Client: My target is a muconolactone isomerase domain-containing protein: MKDVFMIHFTLPEHFNSEMWDVIPAQRVVVNELLEKRVILNYSLDMDRRNLWGFMEGKDMAEINSIIRSFPIMKFVTVRIHELAFYDTAPVGLPELILN

The starting antibody Fv is: VH: EVKLEESGGGLVQPGGSMKLSCAASGFTFEDYSMDWVRQSPEKGLEWVAEILSIGQNNAIHYAESVKGRFTVSRDDSKSSVYLQMNSLRAEDTGIYYCSGLTFSYWGQGTLVTVSA VL: QVVLTQSPGIMSASPGEKVTITCSASSSVYFMYWFQQKPGTSPKLWIYSTSNLASGVPARFRGSGSGTSYSLTISRMEAEDAATYYCQQLDSDPITFGGGTKLEIK

This is the structural model for those sequences.
Amino acid sequence: MKDVFMIHFTLPEHFNSEMWDVIPAQRVVVNELLEKRVILNYSLDMDRRNLWGFMEGKDMAEINSIIRSFPIMKFVTVRIHELAFYDTAPVGLPELILN
Amino acid sequence: EVKLEESGGGLVQPGGSMKLSCAASGFTFEDYSMDWVRQSPEKGLEWVAEILSIGQNNAIHYAESVKGRFTVSRDDSKSSVYLQMNSLRAEDTGIYYCSGLTFSYWGQGTLVTVSA
Amino acid sequence: QVVLTQSPGIMSASPGEKVTITCSASSSVYFMYWFQQKPGTSPKLWIYSTSNLASGVPARFRGSGSGTSYSLTISRMEAEDAATYYCQQLDSDPITFGGGTKLEIK
């Protein structure tokens, strides 16, 4: 089926005004991809130096095509890793038991 | 300061070959994708080819009009990207630009004229 | 491929006039990019991600739009704004540009 990729964006040490200006647009596209489950999770470290995304895609070419339009791309560097597996903590739902 | 400088253009006959070079400076070259874009009066701006960063496995993409005839490559140790153009046609005539950092910077362009 | 159609192809404006250049996409895109080019020079990134001005671009420029309809607006035309403007999309392969709009000063 589809594979999962970890995308690591390295952010600049100091954001200039242009970088700050694109954050709302970046959030819009990321929120849509989260709703479509193309992005499975998205996180930023406390120092604002590392941004990680886990994304579903057919192959590396599809992932590259998706991230190309991210507003932050002109300000960051990127490393992409295809994952051998991707496990998440289970979400426990109460089991309905009828006697 | 980011600088891009194309070279290698000139006059060539149909069916001929030519290699363009783009020397880059002012950024960590291997970390960024590079694109070739050409411009002609007939077709305006036309994307030609892209070679991605080392973090994107240096993946390569071509416009359909040049696939099989053109080859893009990069040498990160020389901060350079190249475009080998084979089987040239009159419609390949134009100014060829290299561009980097998601089209944020462009070189001055180098003219390629394909004419008998 | 996504075809970008710019309108008008050529226009003139007097100093101080409001200018609007449009770019229509054949299918929906997330963002539009704009480039300014003056004769004898290479294109310059002017507006990125639909509405963000590149460094050094005067505040009188504005980008807007969504889906298939995008525009570049100059609130008050100045002589230095005379140039050709191109839109670009990066959403779909292949990357495509509009045909350009030549803006002249009266």

How does it sit?

Consultant: Every structure and outcome here is computed, not measured. Numbering is sequential along each chain; H: and L: mark the binder's heavy and light chains, and target residues have no prefix.

The light chain covers a helical surface, with L:Y30 against V29 and E32, L:F31 against A25, V29, S69 and P71, and L:D93 salt-bridged to R68. The heavy chain reaches a strand, where H:D31 pairs with R79 and H:G55 hydrogen-bonds to I80, backbone to backbone.

Client: Would H:Y32R+H:L101G make a stronger or weaker binder?

Consultant: Stronger, by prediction, so it becomes the incumbent. H:Y32 rests against T77, whereas the arginine hydrogen-bonds to the V76 backbone. Position H:101 only grazes K74 either way. The new bond may help, though neither mutation is tested alone.

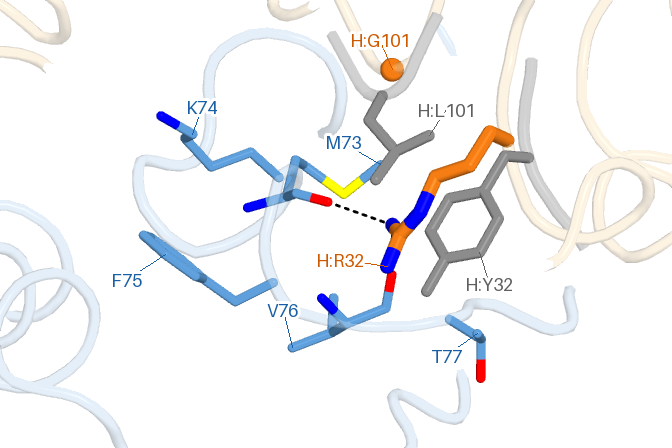
H:Y32R+H:L101G near K74, V76 and T77, with old side chains gray, new ones orange and target residues blue. Each close-up shows one of several predicted models, with close polar atoms joined by dashes; only those that persist from model to model count as bonds in the text.

Client: Does H:T102D+H:S104Q+L:Y48W+L:I95D improve on the incumbent?

Consultant: No, predicted binding declines sharply. Both aspartates form salt bridges with R68, the glutamine meets K74, and the tryptophan adds F75. However, light-chain contacts with D21, A25 and P71 disappear, perhaps outweighing the new charge pairs.

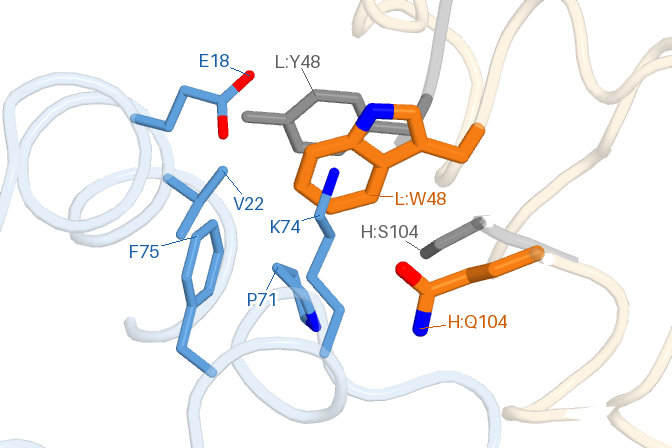
L:Y48W+H:S104Q near V22, K74 and F75.

Client: Is H:E50M+H:L52I a better binder?

Consultant: No, it is modelled as far poorer. Methionine touches R68 but cannot keep the glutamate's salt bridge, and isoleucine scarcely reaches N64. The pose shifts, and although H:D35 picks up R68, hydrogen bonds to N64, V76 and I80 are lost.

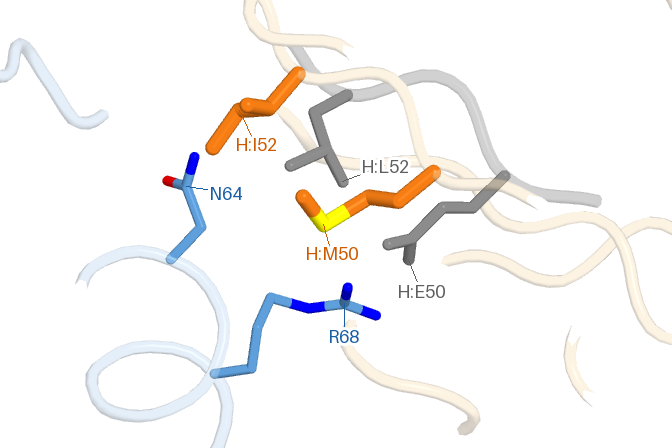
H:E50M+H:L52I beside N64 and R68.

Client: What happens with H:R32G+H:S104F?

Consultant: Binding is expected to deteriorate. Phenylalanine settles against K74, but glycine gives up the V76 hydrogen bond, and L:N52 loses its bond to D21. The added packing apparently does not compensate.

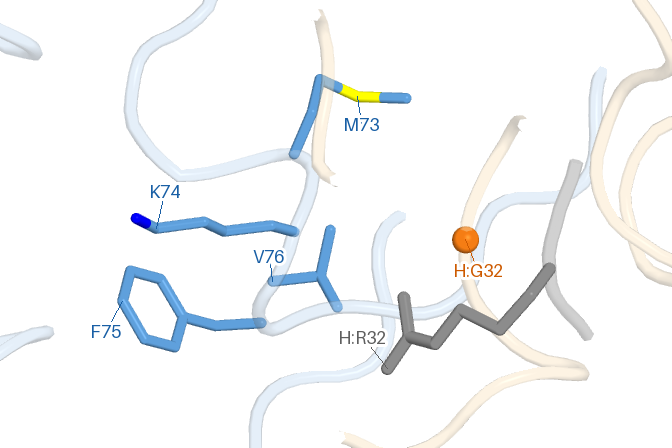
H:R32G near K74, F75 and V76.

Client: Would H:G55W+L:F31M be stronger or weaker?

Consultant: Much weaker in the prediction, with no reliable pose to interpret. The mutations replace the glycine bonded to I80 and the ring covering A25, V29 and P71; either could be responsible.

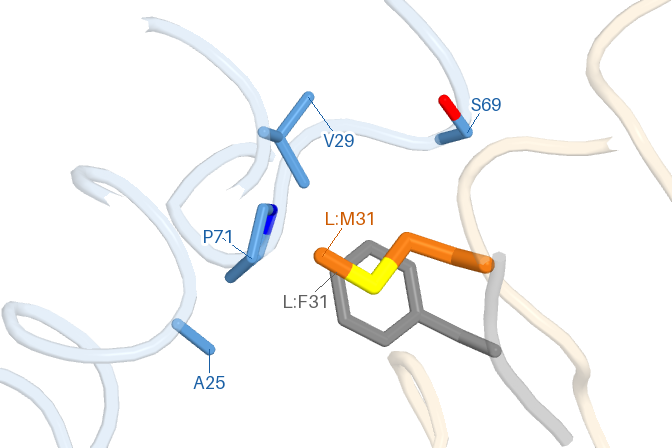
L:F31M with A25, V29 and P71.

Client: Does H:G55N+L:L90F improve binding?

Consultant: No, computed binding falls steeply, and the placement is uncertain. Both original residues bond through their backbones, H:G55 to I80 and L:L90 to R68. Larger side chains might disturb those close approaches.

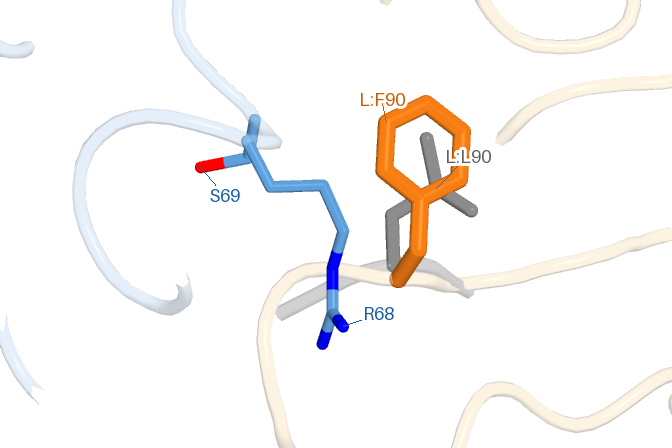
L:L90F laid onto the incumbent's pose, beside R68 and S69.

Client: Is H:E50Q+H:L52Y+H:S104D+L:F31Y a better binder?

Consultant: No, they are predicted to be on par, so the incumbent stays. The H:E50 salt bridge to R68 gives way to hydrogen bonds from H:Q50 and H:Y52, while H:D104 contacts K74. L:Y31 keeps a ring against V29 and P71 and bonds to the A25 backbone. These look like roughly even exchanges.

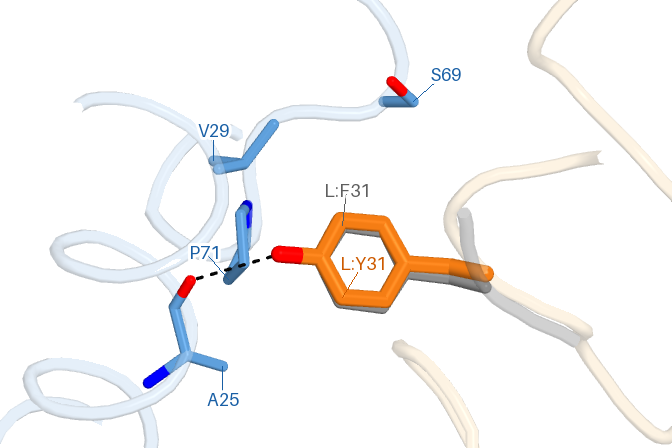
L:F31Y with A25, V29, S69 and P71.

Client: What happens with H:D31K+H:S104D+L:N52F+L:D91E?

Consultant: Predicted binding improves, making this the incumbent. H:D104 forms a salt bridge with K74, and L:F52 trades a hydrogen bond to D21 for P24, A25 and V28, a nonpolar patch suited to its ring. H:K31 and L:E91 make only glancing contacts. The gains seem to outweigh losing the R79 salt bridge and the I80 backbone bond.

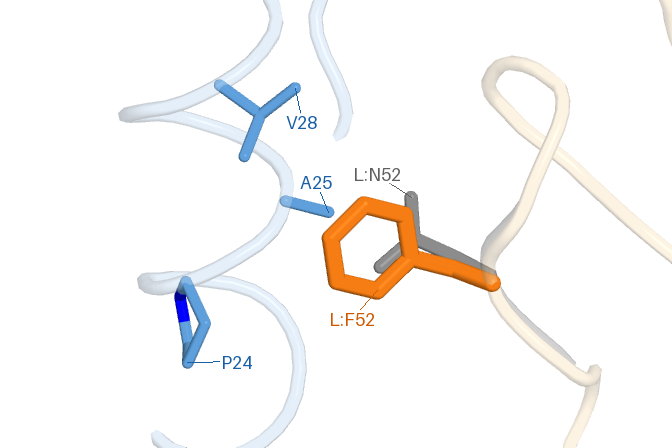
L:N52F by P24, A25 and V28, with the old binder laid onto the new pose.

Client: Would L:F31W+L:Y33H+L:F52R+L:L90E be stronger or weaker?

Consultant: Far weaker, as modelled, and no trustworthy pose emerges. Charges replace nonpolar side chains at the P24 patch and beside R68 and S69, which could be costly. The ring against V29 and the tyrosine bonded to S69 also change, so the cause is unresolved.

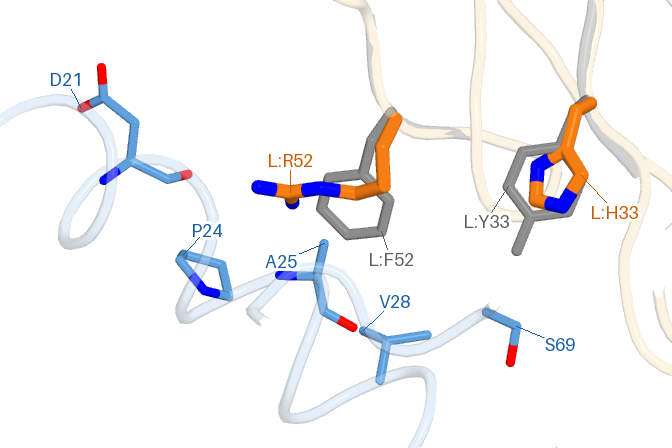
L:F52R+L:Y33H laid onto the incumbent's pose, near P24, A25, V28 and S69.

Client: Does H:L52K+L:Y30H+L:F31M improve binding?

Consultant: No, predicted binding drops greatly, without a dependable pose. In the incumbent, H:L52 touches N64, while the light-chain rings cover V29, E32, L33, K36 and V38. Disrupting that cover is a plausible cause.

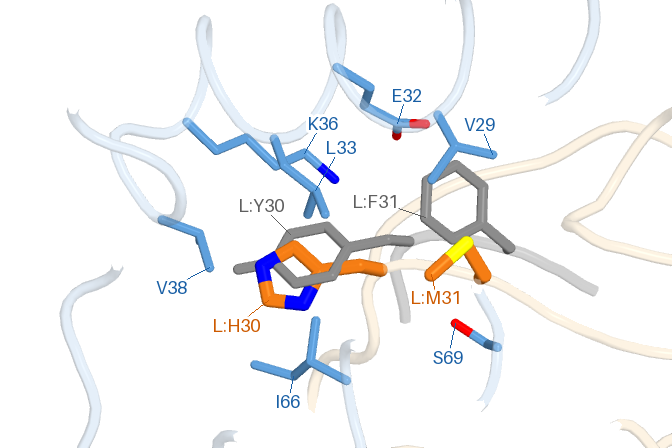
L:Y30H+L:F31M near V29, L33, K36 and V38.

Client: Is H:S53N+L:L90M+L:D93P a better binder?

Consultant: Yes, it is predicted to be better, and becomes the incumbent. L:M90 keeps contact with S69 and L:P93 rests on S65, but both positions give up bonds to R68. H:N53 stays peripheral. Elsewhere, H:S33 bonds to R68, H:T102 meets S69 and H:K31 meets V76, so the benefit may be indirect.

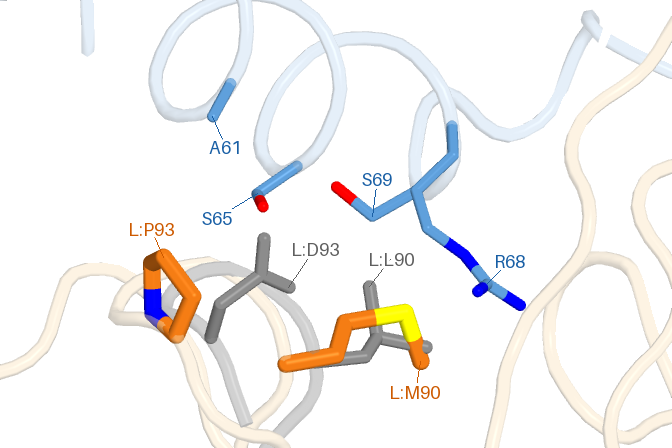
L:L90M+L:D93P near S65, R68 and S69.

Client: What happens with H:D35N+H:N53T+H:T102F+L:F31L?

Consultant: Binding is expected to deteriorate badly, with no clear pose. The variant neutralizes a partner of R68, adds bulk beside S69 and removes the ring against V29 and L33. Any of these might hurt.

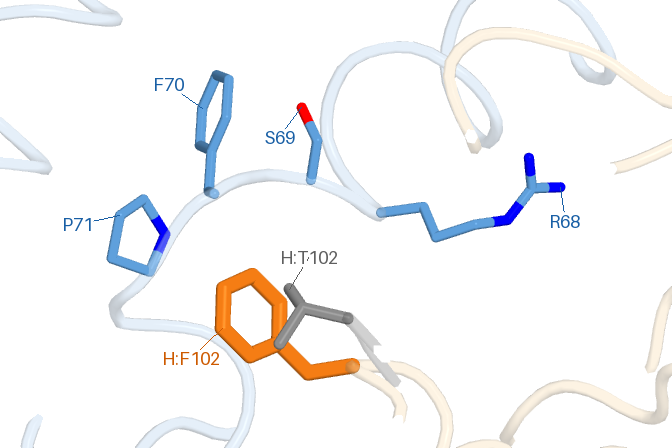
H:T102F near R68, S69 and P71.

Client: Would H:Q56W+H:F103Y+L:V29Q be stronger or weaker?

Consultant: Much weaker, by prediction. Tryptophan spreads over M60, I63 and I67 but sacrifices the N64 hydrogen bond. H:Y103 only brushes R68, H:S33 loses its bond there, and L:Q29 finds no steady partner. More hydrophobic contact apparently cannot offset the losses.

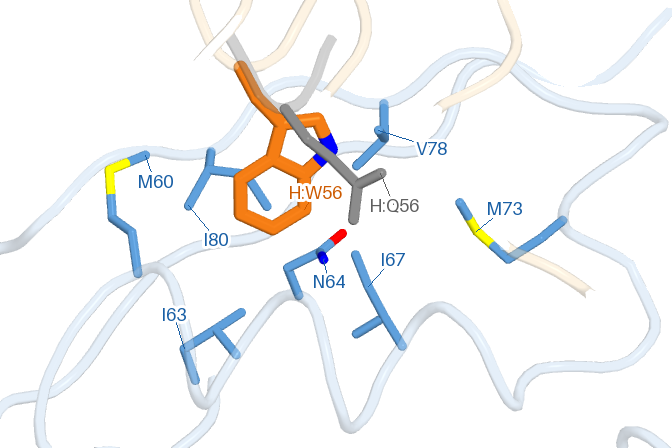
H:Q56W among M60, I63, N64, I67 and I80.

Client: Does H:R32D+L:Y30E+L:Y33S+L:F52W improve binding?

Consultant: No, computed binding declines severely. L:E30 pairs with K36 but abandons L33 and V38 and approaches the like-charged E32, plausibly a poor trade. H:D32 and L:S33 lose already faint contacts, while L:W52 covers the same patch as before.

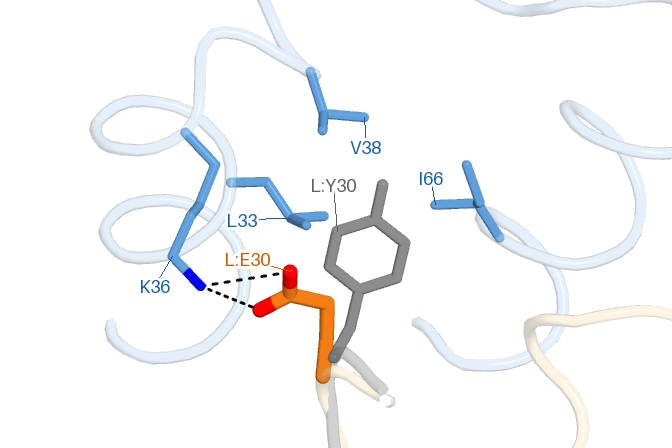
L:Y30E near L33, K36 and V38.

Client: Is L:F52N+L:E91D a better binder?

Consultant: No, restoring these starting residues is predicted to make it far poorer. Asparagine keeps A25 but loses P24 and V28. Aspartate, a carbon shorter than glutamate, loses the S69 hydrogen bond and barely reaches I66. The pair matters, though their shares are unknown.

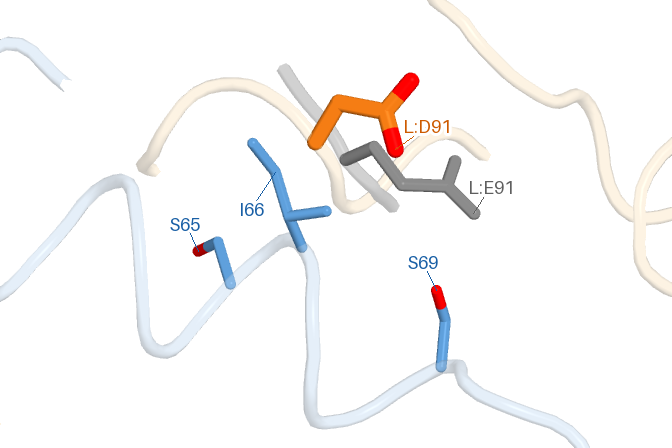
L:E91D beside S65, I66 and S69.

Client: What happens with H:G101Y+L:E91Y?

Consultant: Modelled binding deteriorates. H:Y101 adds contacts with N64 and M73, and L:Y91 keeps I66 while swapping the S69 hydrogen bond for a backbone bond to S65. H:S33 also releases R68, so accommodating the rings may cost more than it gains.

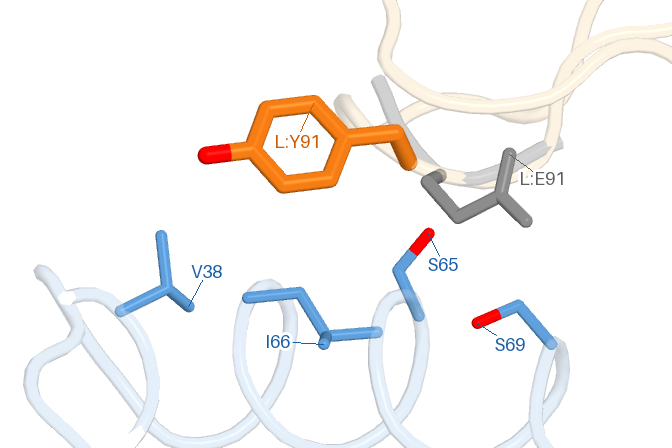
L:E91Y near S65, I66 and S69.

Client: Would H:R32M+H:D35Y be stronger or weaker?

Consultant: Neither; predicted binding is comparable, and the incumbent stays. H:R32 now only skims K74, leaving little to lose. Tyrosine removes a salt bridge to R68, perhaps offset by new backbone bonds from L:M90 to R68 and L:E91 to S65.

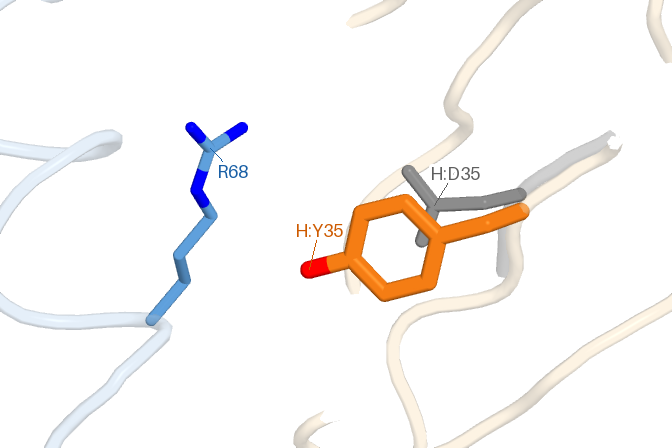
H:D35Y beside R68.

Client: Does H:K31T+H:S33T+L:Y48W+L:E91I improve binding?

Consultant: No, predicted binding declines sharply. H:T31 moves from V76 to T77, and L:W48 keeps A25 and P71. H:T33 loses the hydrogen bond to R68 and L:I91 the one to S69, which may explain part of the drop.

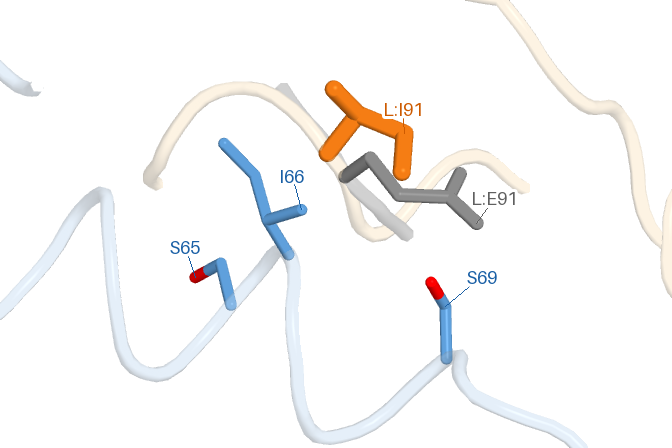
L:E91I beside S65, I66 and S69.

Client: Which design comes out best?

Consultant: The incumbent, carrying H:D31K+H:Y32R+H:S53N+H:L101G+H:S104D+L:N52F+L:L90M+L:D91E+L:D93P. Its interface is confidently modelled, and it is predicted to bind far better than the start: VH: EVKLEESGGGLVQPGGSMKLSCAASGFTFEKRSMDWVRQSPEKGLEWVAEILNIGQNNAIHYAESVKGRFTVSRDDSKSSVYLQMNSLRAEDTGIYYCSGGTFDYWGQGTLVTVSA VL: QVVLTQSPGIMSASPGEKVTITCSASSSVYFMYWFQQKPGTSPKLWIYSTSFLASGVPARFRGSGSGTSYSLTISRMEAEDAATYYCQQMESPPITFGGGTKLEIK

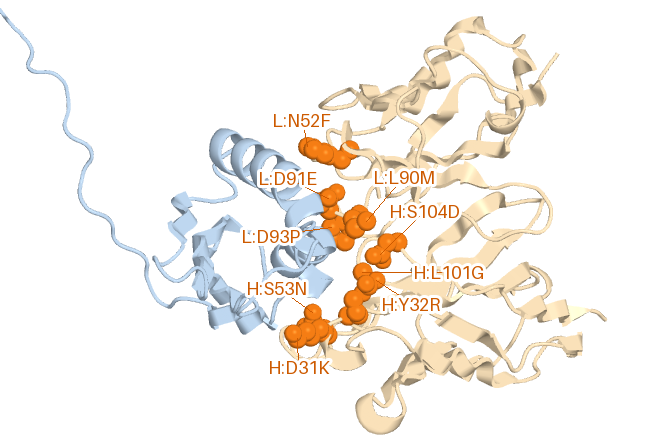
The final complex, with the target pale blue, the binder pale orange and side chains that differ from the start as orange spheres.

Client: What does this target want from a binder?

Consultant: The predictions favor aromatic cover from P24 to V38: tyrosine at L:30 and phenylalanine at L:31 and L:52. They also favor polar partners around R68, supplied by H:S33, H:D35 and H:E50, although individual salt bridges there can be traded. H:Q56 and L:E91 provide hydrogen bonds to N64 and S69, acidic H:D104 complements K74, and L:M90 and L:P93 fit against S69 and S65.

They discourage charge at L:30 or L:52, losing the ring at L:31, enlarging H:G55, tryptophan at L:48, and sacrificing the N64 or S69 hydrogen bonds for bulk. Every variant combines mutations, so each single-position preference remains an inference.